Researcher: How does an antibody hold a patch made mostly of loops, where oily side chains that favor burial sit among histidines and charged groups that need water or polar partners? The target is a plastocyanin/azurin family copper-binding protein from Roseobacteraceae.

Target sequence: MVRIHRFEFQPALVKVHVGDRIKWTNLDIAPHTATADAHGWDTQELSKGQSAEILVTEGMELGYFCAFHPHMKGTIEII

Starting antibody Fv: VH: EVQLVESGGGLVQPGGSLRLSCAASGFTDKGDHYSWVRQAPGKGLEWVASILLLINRIDYADSVKGRFTISADTSKNTAYLQMNSLRAEDTAVYYCARYDYEEFSMKLWGQGTLVTVSS VL: DIQMTQSPSSLSASVGDRVTITCRASQDIIYILAWYQQKPGKAPKLLIYSASNLHSGVPSRFSGSGSGTDFTLTISSLQPEDFATYYCQQLVTMPHTFGQGTKVEIK

The predicted pose of the binder on its target:
Amino acid sequence: MVRIHRFEFQPALVKVHVGDRIKWTNLDIAPHTATADAHGWDTQELSKGQSAEILVTEGMELGYFCAFHPHMKGTIEII
Amino acid sequence: EVQLVESGGGLVQPGGSLRLSCAASGFTDKGDHYSWVRQAPGKGLEWVASILLLINRIDYADSVKGRFTISADTSKNTAYLQMNSLRAEDTAVYYCARYDYEEFSMKLWGQGTLVTVSS
Amino acid sequence: DIQMTQSPSSLSASVGDRVTITCRASQDIIYILAWYQQKPGKAPKLLIYSASNLHSGVPSRFSGSGSGTDFTLTISSLQPEDFATYYCQQLVTMPHTFGQGTKVEIK
Repeated sequence: MVRIHRFEFQPALVKVHVGDRIKWTNLDIAPHTATADAHGWDTQELSKGQSAEILVTEGMELGYFCAFHPHMKGTIEII
Repeated sequence: EVQLVESGGGLVQPGGSLRLSCAASGFTDKGDHYSWVRQAPGKGLEWVASILLLINRIDYADSVKGRFTISADTSKNTAYLQMNSLRAEDTAVYYCARYDYEEFSMKLWGQGTLVTVSS
Repeated sequence: DIQMTQSPSSLSASVGDRVTITCRASQDIIYILAWYQQKPGKAPKLLIYSASNLHSGVPSRFSGSGSGTDFTLTISSLQPEDFATYYCQQLVTMPHTFGQGTKVEIK
């Protein structure tokens, strides 16, 4: 699970296995997304308290950012 | 060096329309935000509208919703504010500002263009 | 909407004085607050971003502090060129509301 809090993805690096689901939960009042760098996947807009999941696939993009705040970056590591 | 230059202000009657322009340099497709901020004579700053080009997100102040439309033309590095159904209370200097998403601030401001809504 | 309330609305001070302006948010804005200086007839100018970071080229006598709902702009030794109106702004969520402004006059 990744918390979006204080304009950060927490943790910024998430370690997962193929077939896992990564859940983002927005704890900020500001809207956020987790958007793949080349837009291959996207949680869409998350308001405060909302969550979304993305399935981990072997070929998925591993770098992502918040589309509202592109300096907010996260990374997926498949182990 | 990025500069913002507003134009299109002037005198207009109540119920009229004006289109403001904000010309800028140094644009990229990602993270670009234009904001319009106005200041009535002798009053404080009021945020009016913003456009986030990356995801086509547009937001308006309640006081202008349904009357004002913000847009941008990335090929011209220009944002616009179409103001319809103008009222006397819309009289203000209109500033264009660029929101900096890394610093969370309006880092760059234009000089402002005056809009006067009067009979 | 998040309300931003500045105090005082105006003040008069002498050159060399320490001046303090406060800004209160109606909701937690974390640290997503900017301070601006505006002189008559001019566009606003960024002073402080993210509550406490000094914008490039701004004199070091300006500083910002605070988090959550209570924020402070301090001018450590007021200069004649600091005659202006000062605004805070929250940028955590739309609408990006401003405080009502604080006019600083030099005696």

Modeller: All structures and binding effects here are computed, and only experiments could confirm them. H: and L: mark the binder's heavy and light chains, each numbered sequentially; target residues have no prefix. Each variant is compared with the reference, the best design so far.

Researcher: H:Ile55 in CDR-H2 contacts Ala67 and Phe68, while H:Tyr101 in CDR-H3 meets Pro70 and hydrogen-bonds to His71 through its own backbone. Does H:I55D with H:Y101R strengthen binding?

Modeller: No, predicted binding gets weaker, and no reliable pose emerges. Burying new charges may be costly, but the two swaps cannot be separated.

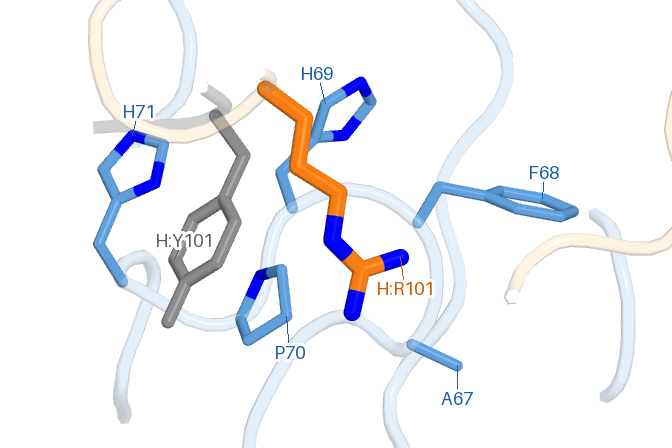
H:Y101R near Ala67, Phe68, Pro70 and His71, with the old side chain gray, the new one orange and target residues blue. Throughout, dashed lines are the polar contacts of just the one model drawn; the description keeps to bonds found in a majority of the models.

Researcher: L:Ile30 in CDR-L1 lies against Arg6 and Phe7. Would L:I30D, with H:I55V beside Ala67 and Phe68, cost the binder grip?

Modeller: Yes, its modelled grip would loosen, and its placement is uncertain. Both swaps remove nonpolar surface, which may explain the loss.

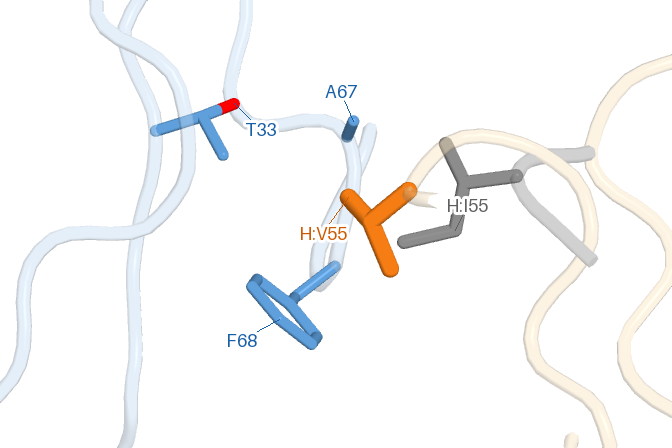
H:I55V near Thr33, Ala67 and Phe68.

Researcher: H:Glu102 touches His71. In which direction does H:E102R push binding, together with L:I30M beside Arg6 and Phe7?

Modeller: Nowhere; predicted binding roughly stays put, so the reference stands. H:Arg102 only grazes His71, and L:Met30 keeps just Phe7. H:Tyr101 gains His69, perhaps offsetting the loss of its hydrogen bond and of H:Phe104's contact with His71.

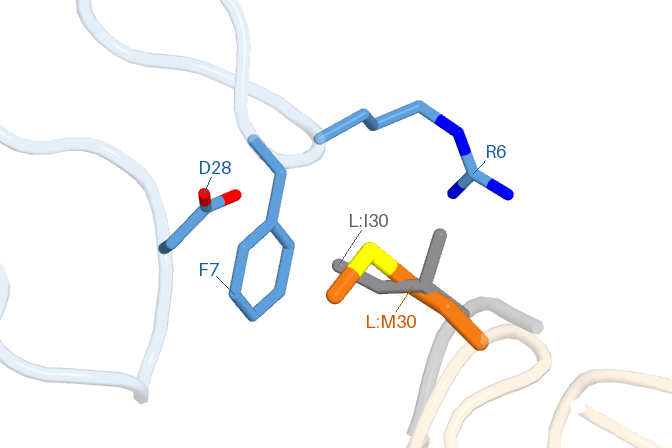
L:I30M near Arg6, Phe7 and Asp28.

Researcher: Does H:Y101D alone, replacing the ring against Pro70 and His71, strengthen binding?

Modeller: Yes, it strengthens predicted binding, and this becomes the reference. H:Asp101 fits against His69, Pro70 and His71 and hydrogen-bonds to the His71 backbone, so a compact acceptor seems to suit this loop. Elsewhere, L:Thr93 gains Ile29, while H:Ile55 loses Ala67 and H:Phe104 loses His71.

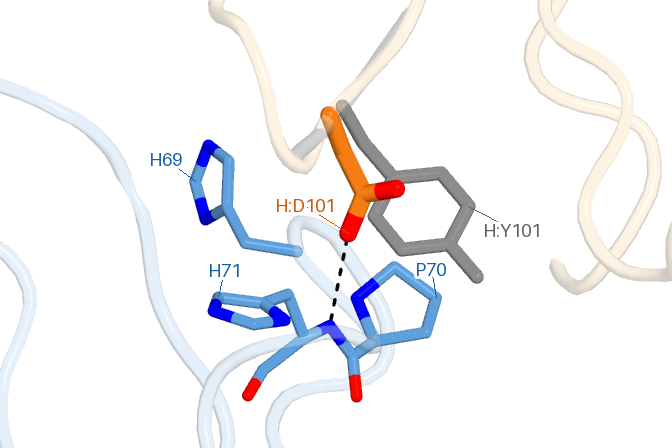
H:Y101D near His69, Pro70 and His71.

Researcher: H:Arg57 forms a salt bridge with Glu45 and leans on Phe68. Would H:R57V, with H:E102D beside His71, loosen the grip?

Modeller: Yes, the predicted grip would loosen greatly, leaving no dependable pose. Valine has neither arginine's charge nor its reach, a plausible cause, though shortening H:Glu102 may contribute.

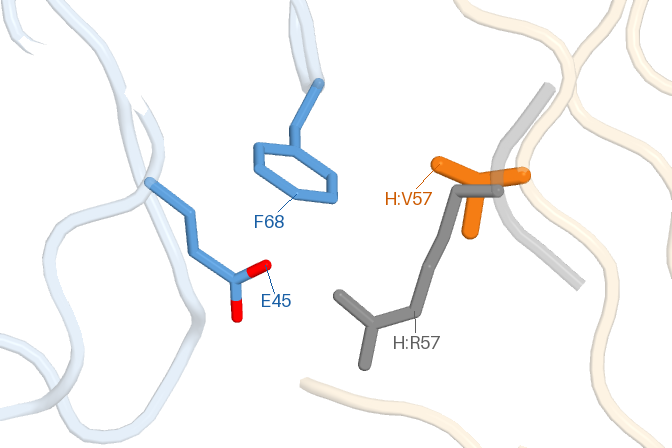
H:R57V near Glu45 and Phe68.

Researcher: H:Ile55 now rests only on Phe68. Which way does H:I55Y push binding?

Modeller: Downward, in the prediction. Yet the tyrosine contacts Thr33, Ala67 and Phe68 and hydrogen-bonds to Thr35 and Asp42, and L:Asp28 gains a salt bridge with Arg6. H:Asp101 loses His69, but the contacts do not readily explain the decline.

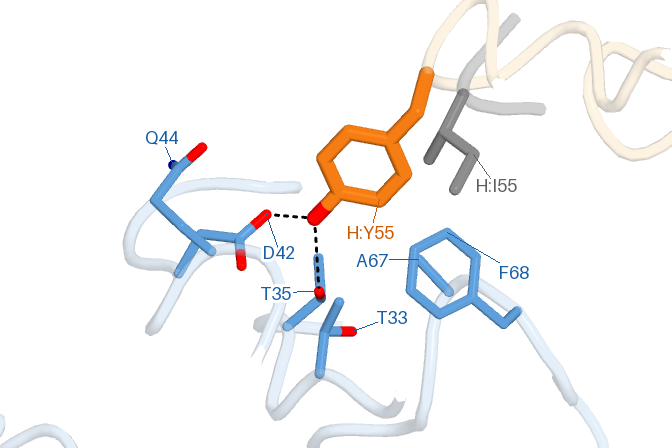
H:I55Y near Thr33, Thr35, Asp42, Ala67 and Phe68.

Researcher: H:Leu54 covers Ala67 and the strand residue Phe65. Does H:L54G, with H:E102T beside His71, strengthen binding?

Modeller: No, computed binding gets far weaker, and the pose is unresolved. Glycine removes the hydrophobic cover and may make the loop floppier, although the second swap could share the blame.

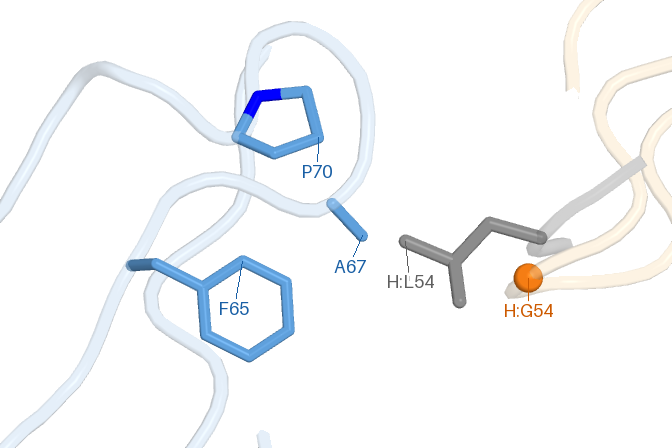
H:L54G near Phe65, Ala67 and Pro70.

Researcher: H:Leu52 sits against Phe68. If the H:L52F variant were made, would it lose grip?

Modeller: Yes, its expected grip would loosen sharply. There is no trustworthy pose to inspect, but the rigid ring may be too bulky for this space.

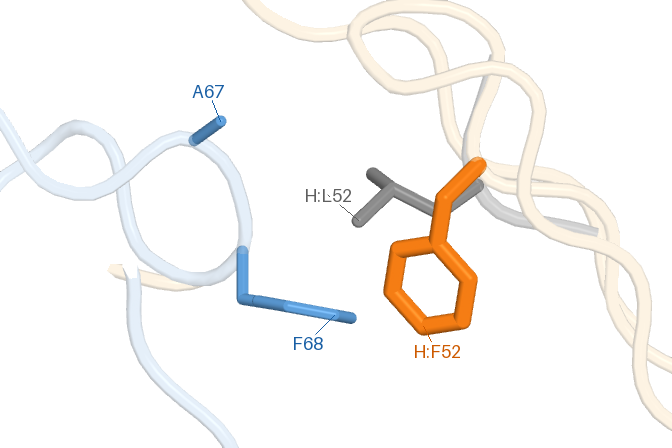
H:L52F near Ala67 and Phe68.

Researcher: In CDR-L3, L:Val92 touches Phe7 and Ile29, and L:Thr93 touches Ile29. Where does L:V92F with L:T93V push binding?

Modeller: Steeply downward, by prediction, with no settled pose. Valine is about threonine's size, so crowding by phenylalanine seems the likelier cause, though neither swap is isolated.

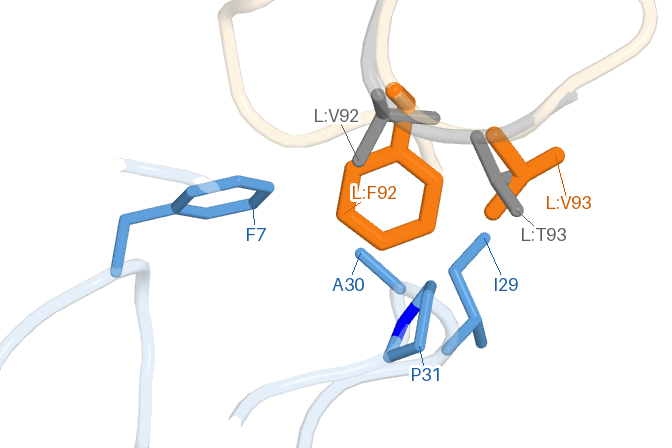
L:V92F and L:T93V, laid onto the earlier design's pose, near Phe7, Ile29, Ala30 and Pro31.

Researcher: H:Phe104 contacts Phe7, and L:Ile30 contacts Arg6 and Phe7. Does H:F104L with L:I30D strengthen binding?

Modeller: No, modelled binding gets weaker. H:Leu104 keeps Phe7, but L:Asp30 moves to Ile29. Despite small gains elsewhere, H:Leu54 loses Phe65 and Ala67, and H:Arg57 loses Phe68, suggesting a shift that unseats CDR-H2.

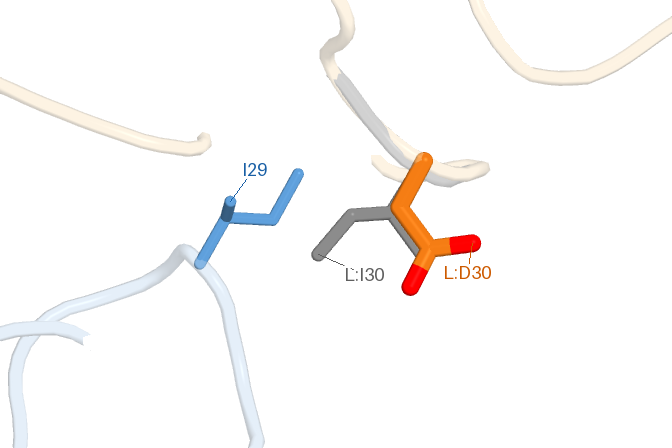
L:I30D near Ile29, with the old binder laid onto the new pose.

Researcher: H:Leu52 meets Phe68, and L:Ile32 meets Phe7. Would a variant with H:L52M and L:I32L lose grip?

Modeller: Yes, its predicted grip would loosen. Both new residues keep those partners, while H:Ile55 regains Ala67 and L:Thr93 loses Ile29. That exchange offers no clear explanation.

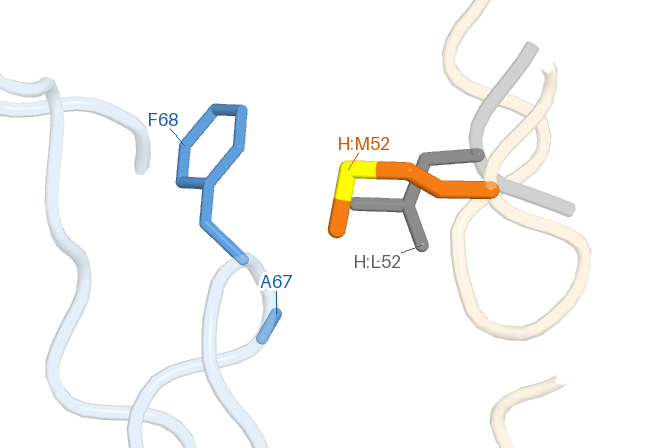
H:L52M near Ala67 and Phe68.

Researcher: L:His55 in CDR-L2 has no lasting target contact. In which direction does L:H55E push binding, paired with H:F104L at Phe7?

Modeller: Upward, as computed, and both swaps enter the reference. H:Leu104 reaches Phe7 and His71, and H:Asp101's backbone gains a hydrogen bond to His71, while H:Glu102 eases away. Leucine may fit better here, though L:Glu55, still without a steady contact, could help indirectly.

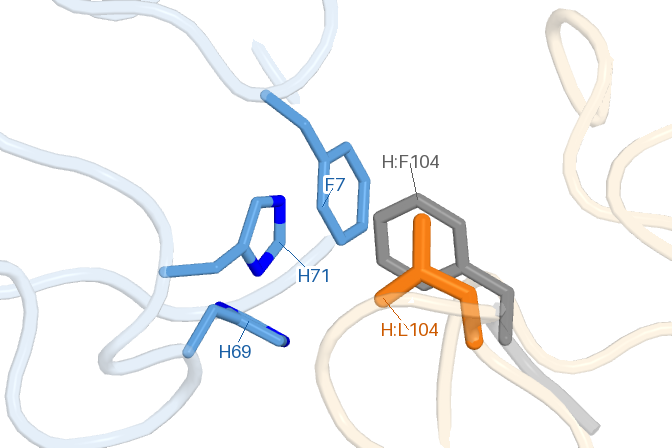
H:F104L near Phe7, His69 and His71.

Researcher: H:Asp101 touches His69 and Pro70 and hydrogen-bonds with His71, while H:Leu104 spans Phe7 and His71. Does H:D101G with H:L104K strengthen binding?

Modeller: No, predicted binding gets much weaker, with no credible pose. Losing the carboxylate's hydrogen bonding and placing a charge against Phe7 could both hurt.

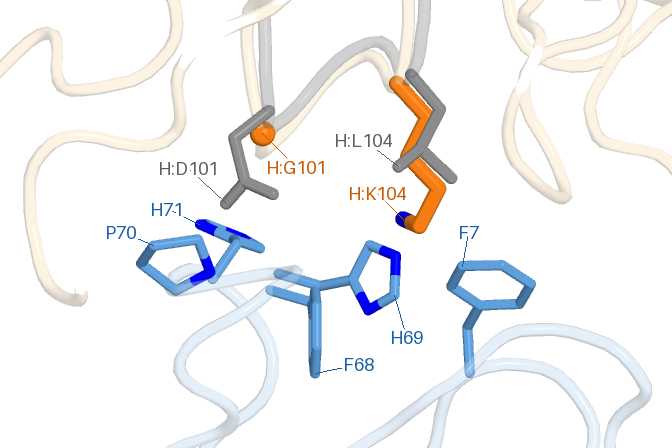
H:D101G and H:L104K near Phe7, His69, Pro70 and His71.

Researcher: H:Glu102 now just brushes His71, and L:Val92 contacts Phe7 and Ile29. Would H:E102L with L:V92A loosen the grip?

Modeller: Yes, the modelled grip would loosen. H:Leu102 settles against His71, but H:Leu104 loses that contact and H:Asp101's backbone loses its hydrogen bond. L:Ala92 keeps only Ile29, probably being too short for Phe7. Either swap could be responsible.

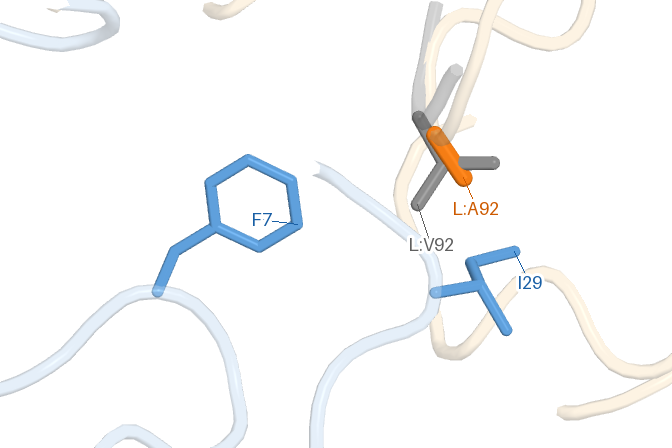
L:V92A near Phe7 and Ile29.

Researcher: L:Tyr31 hydrogen-bonds to the Arg6 backbone. Which way does L:Y31E push binding, alongside L:V92W at Phe7 and Ile29?

Modeller: Far downward in the prediction, and the binder's position is unclear. Tryptophan may overfill the space, as suspected for phenylalanine, and glutamate may fail to replace the hydrogen bond.

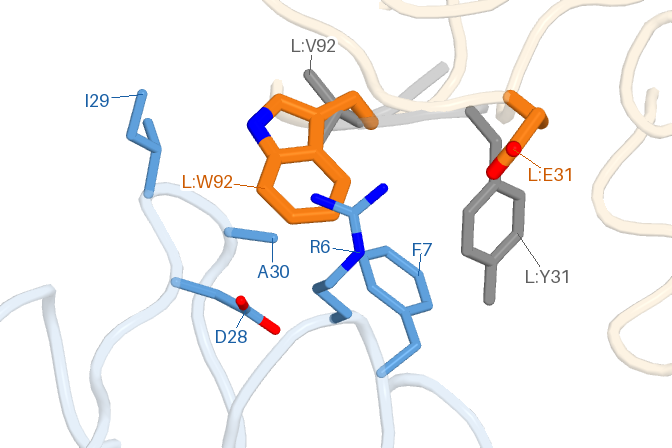
L:V92W and L:Y31E near Arg6, Phe7 and Ile29.

Researcher: H:Met106 makes no consistent target contact, and L:Thr93 now only skims Ile29, Ala30 and Pro31. Does H:M106L with L:T93I strengthen binding?

Modeller: Yes, predicted binding strengthens, making this the reference. L:Ile93 nestles against Ile29 and H:Glu102 regains His71, although H:Leu104 loses His71 and H:Asp101 loses some hydrogen bonding. Replacing a hydroxyl with hydrocarbon plausibly suits Ile29, but H:Leu106, still off the interface, may influence the loop's shape.

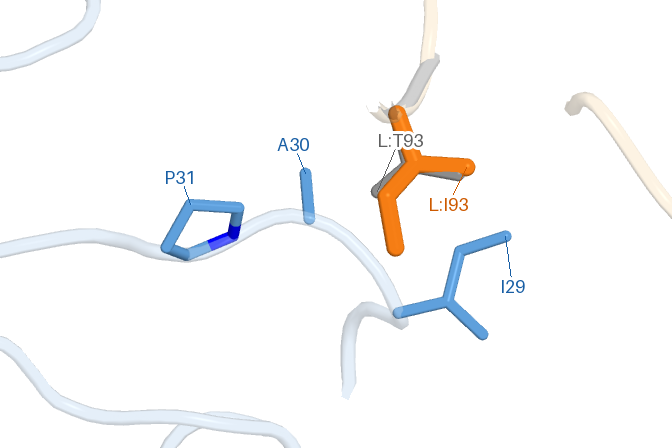
L:T93I near Ile29, Ala30 and Pro31.

Researcher: H:Gly31 in CDR-H1 has no steady target partner, and H:Leu52 rests on Phe68. Would a variant with H:G31Y and H:L52I lose grip?

Modeller: No, its predicted grip would tighten, and both swaps are kept. H:Tyr31 lies against Pro70, while H:Ile52 only brushes Ala67 and Phe68. H:Asp101 and H:Leu104 recover their lost His71 interactions as H:Glu102 lets go. Aromatic rings often pair well with proline, which may help, though the swaps' shares are unknown.

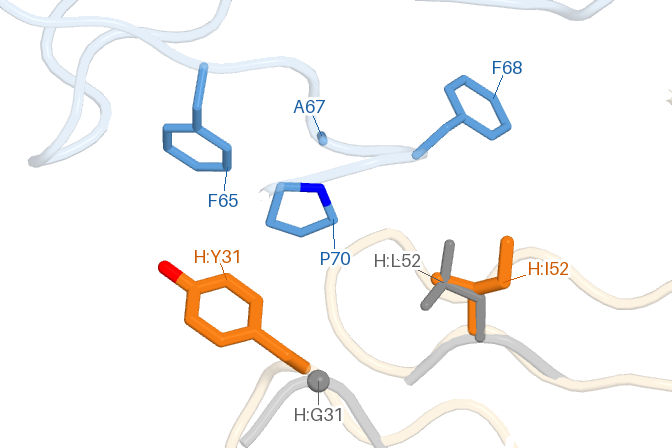
H:L52I and H:G31Y near Phe65, Ala67, Phe68 and Pro70.

Researcher: Which design is best overall?

Modeller: That one, predicted to bind far better than the start. It carries H:G31Y, H:L52I, H:Y101D, H:F104L, H:M106L, L:H55E and L:T93I.

Final sequence: VH: EVQLVESGGGLVQPGGSLRLSCAASGFTDKYDHYSWVRQAPGKGLEWVASIILLINRIDYADSVKGRFTISADTSKNTAYLQMNSLRAEDTAVYYCARYDDEELSLKLWGQGTLVTVSS VL: DIQMTQSPSSLSASVGDRVTITCRASQDIIYILAWYQQKPGKAPKLLIYSASNLESGVPSRFSGSGSGTDFTLTISSLQPEDFATYYCQQLVIMPHTFGQGTKVEIK

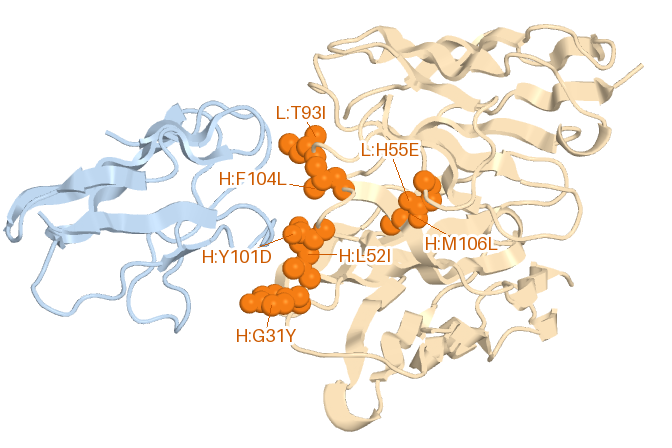
The whole final complex, with the target pale blue, the binder pale orange and side chains that differ from the start as orange spheres.

Researcher: What does this target want from a binder?

Modeller: The predictions favor moderately sized hydrophobic side chains around well-placed polar anchors. L:Ile30, L:Ile32, L:Val92 and H:Leu104 surround Phe7, with L:Val92 and L:Ile93 covering Ile29. H:Leu54 and H:Ile55 together cover Phe65, Ala67 and Phe68, and H:Tyr31 offers Pro70 a ring. The anchors are H:Arg57, long and positive for Glu45, and H:Asp101, short and able to hydrogen-bond with His71. Only that aspartate's benefit is isolated by a single swap.

The predictions disfavor aromatic replacements for H:Leu52 or H:Ile55, even where contacts multiply. Paired swaps suggest, less firmly, avoiding a much larger or smaller residue at L:Val92, aspartate at L:Ile30, lysine at H:Leu104, and any stripping back of H:Leu54, H:Arg57 or H:Asp101.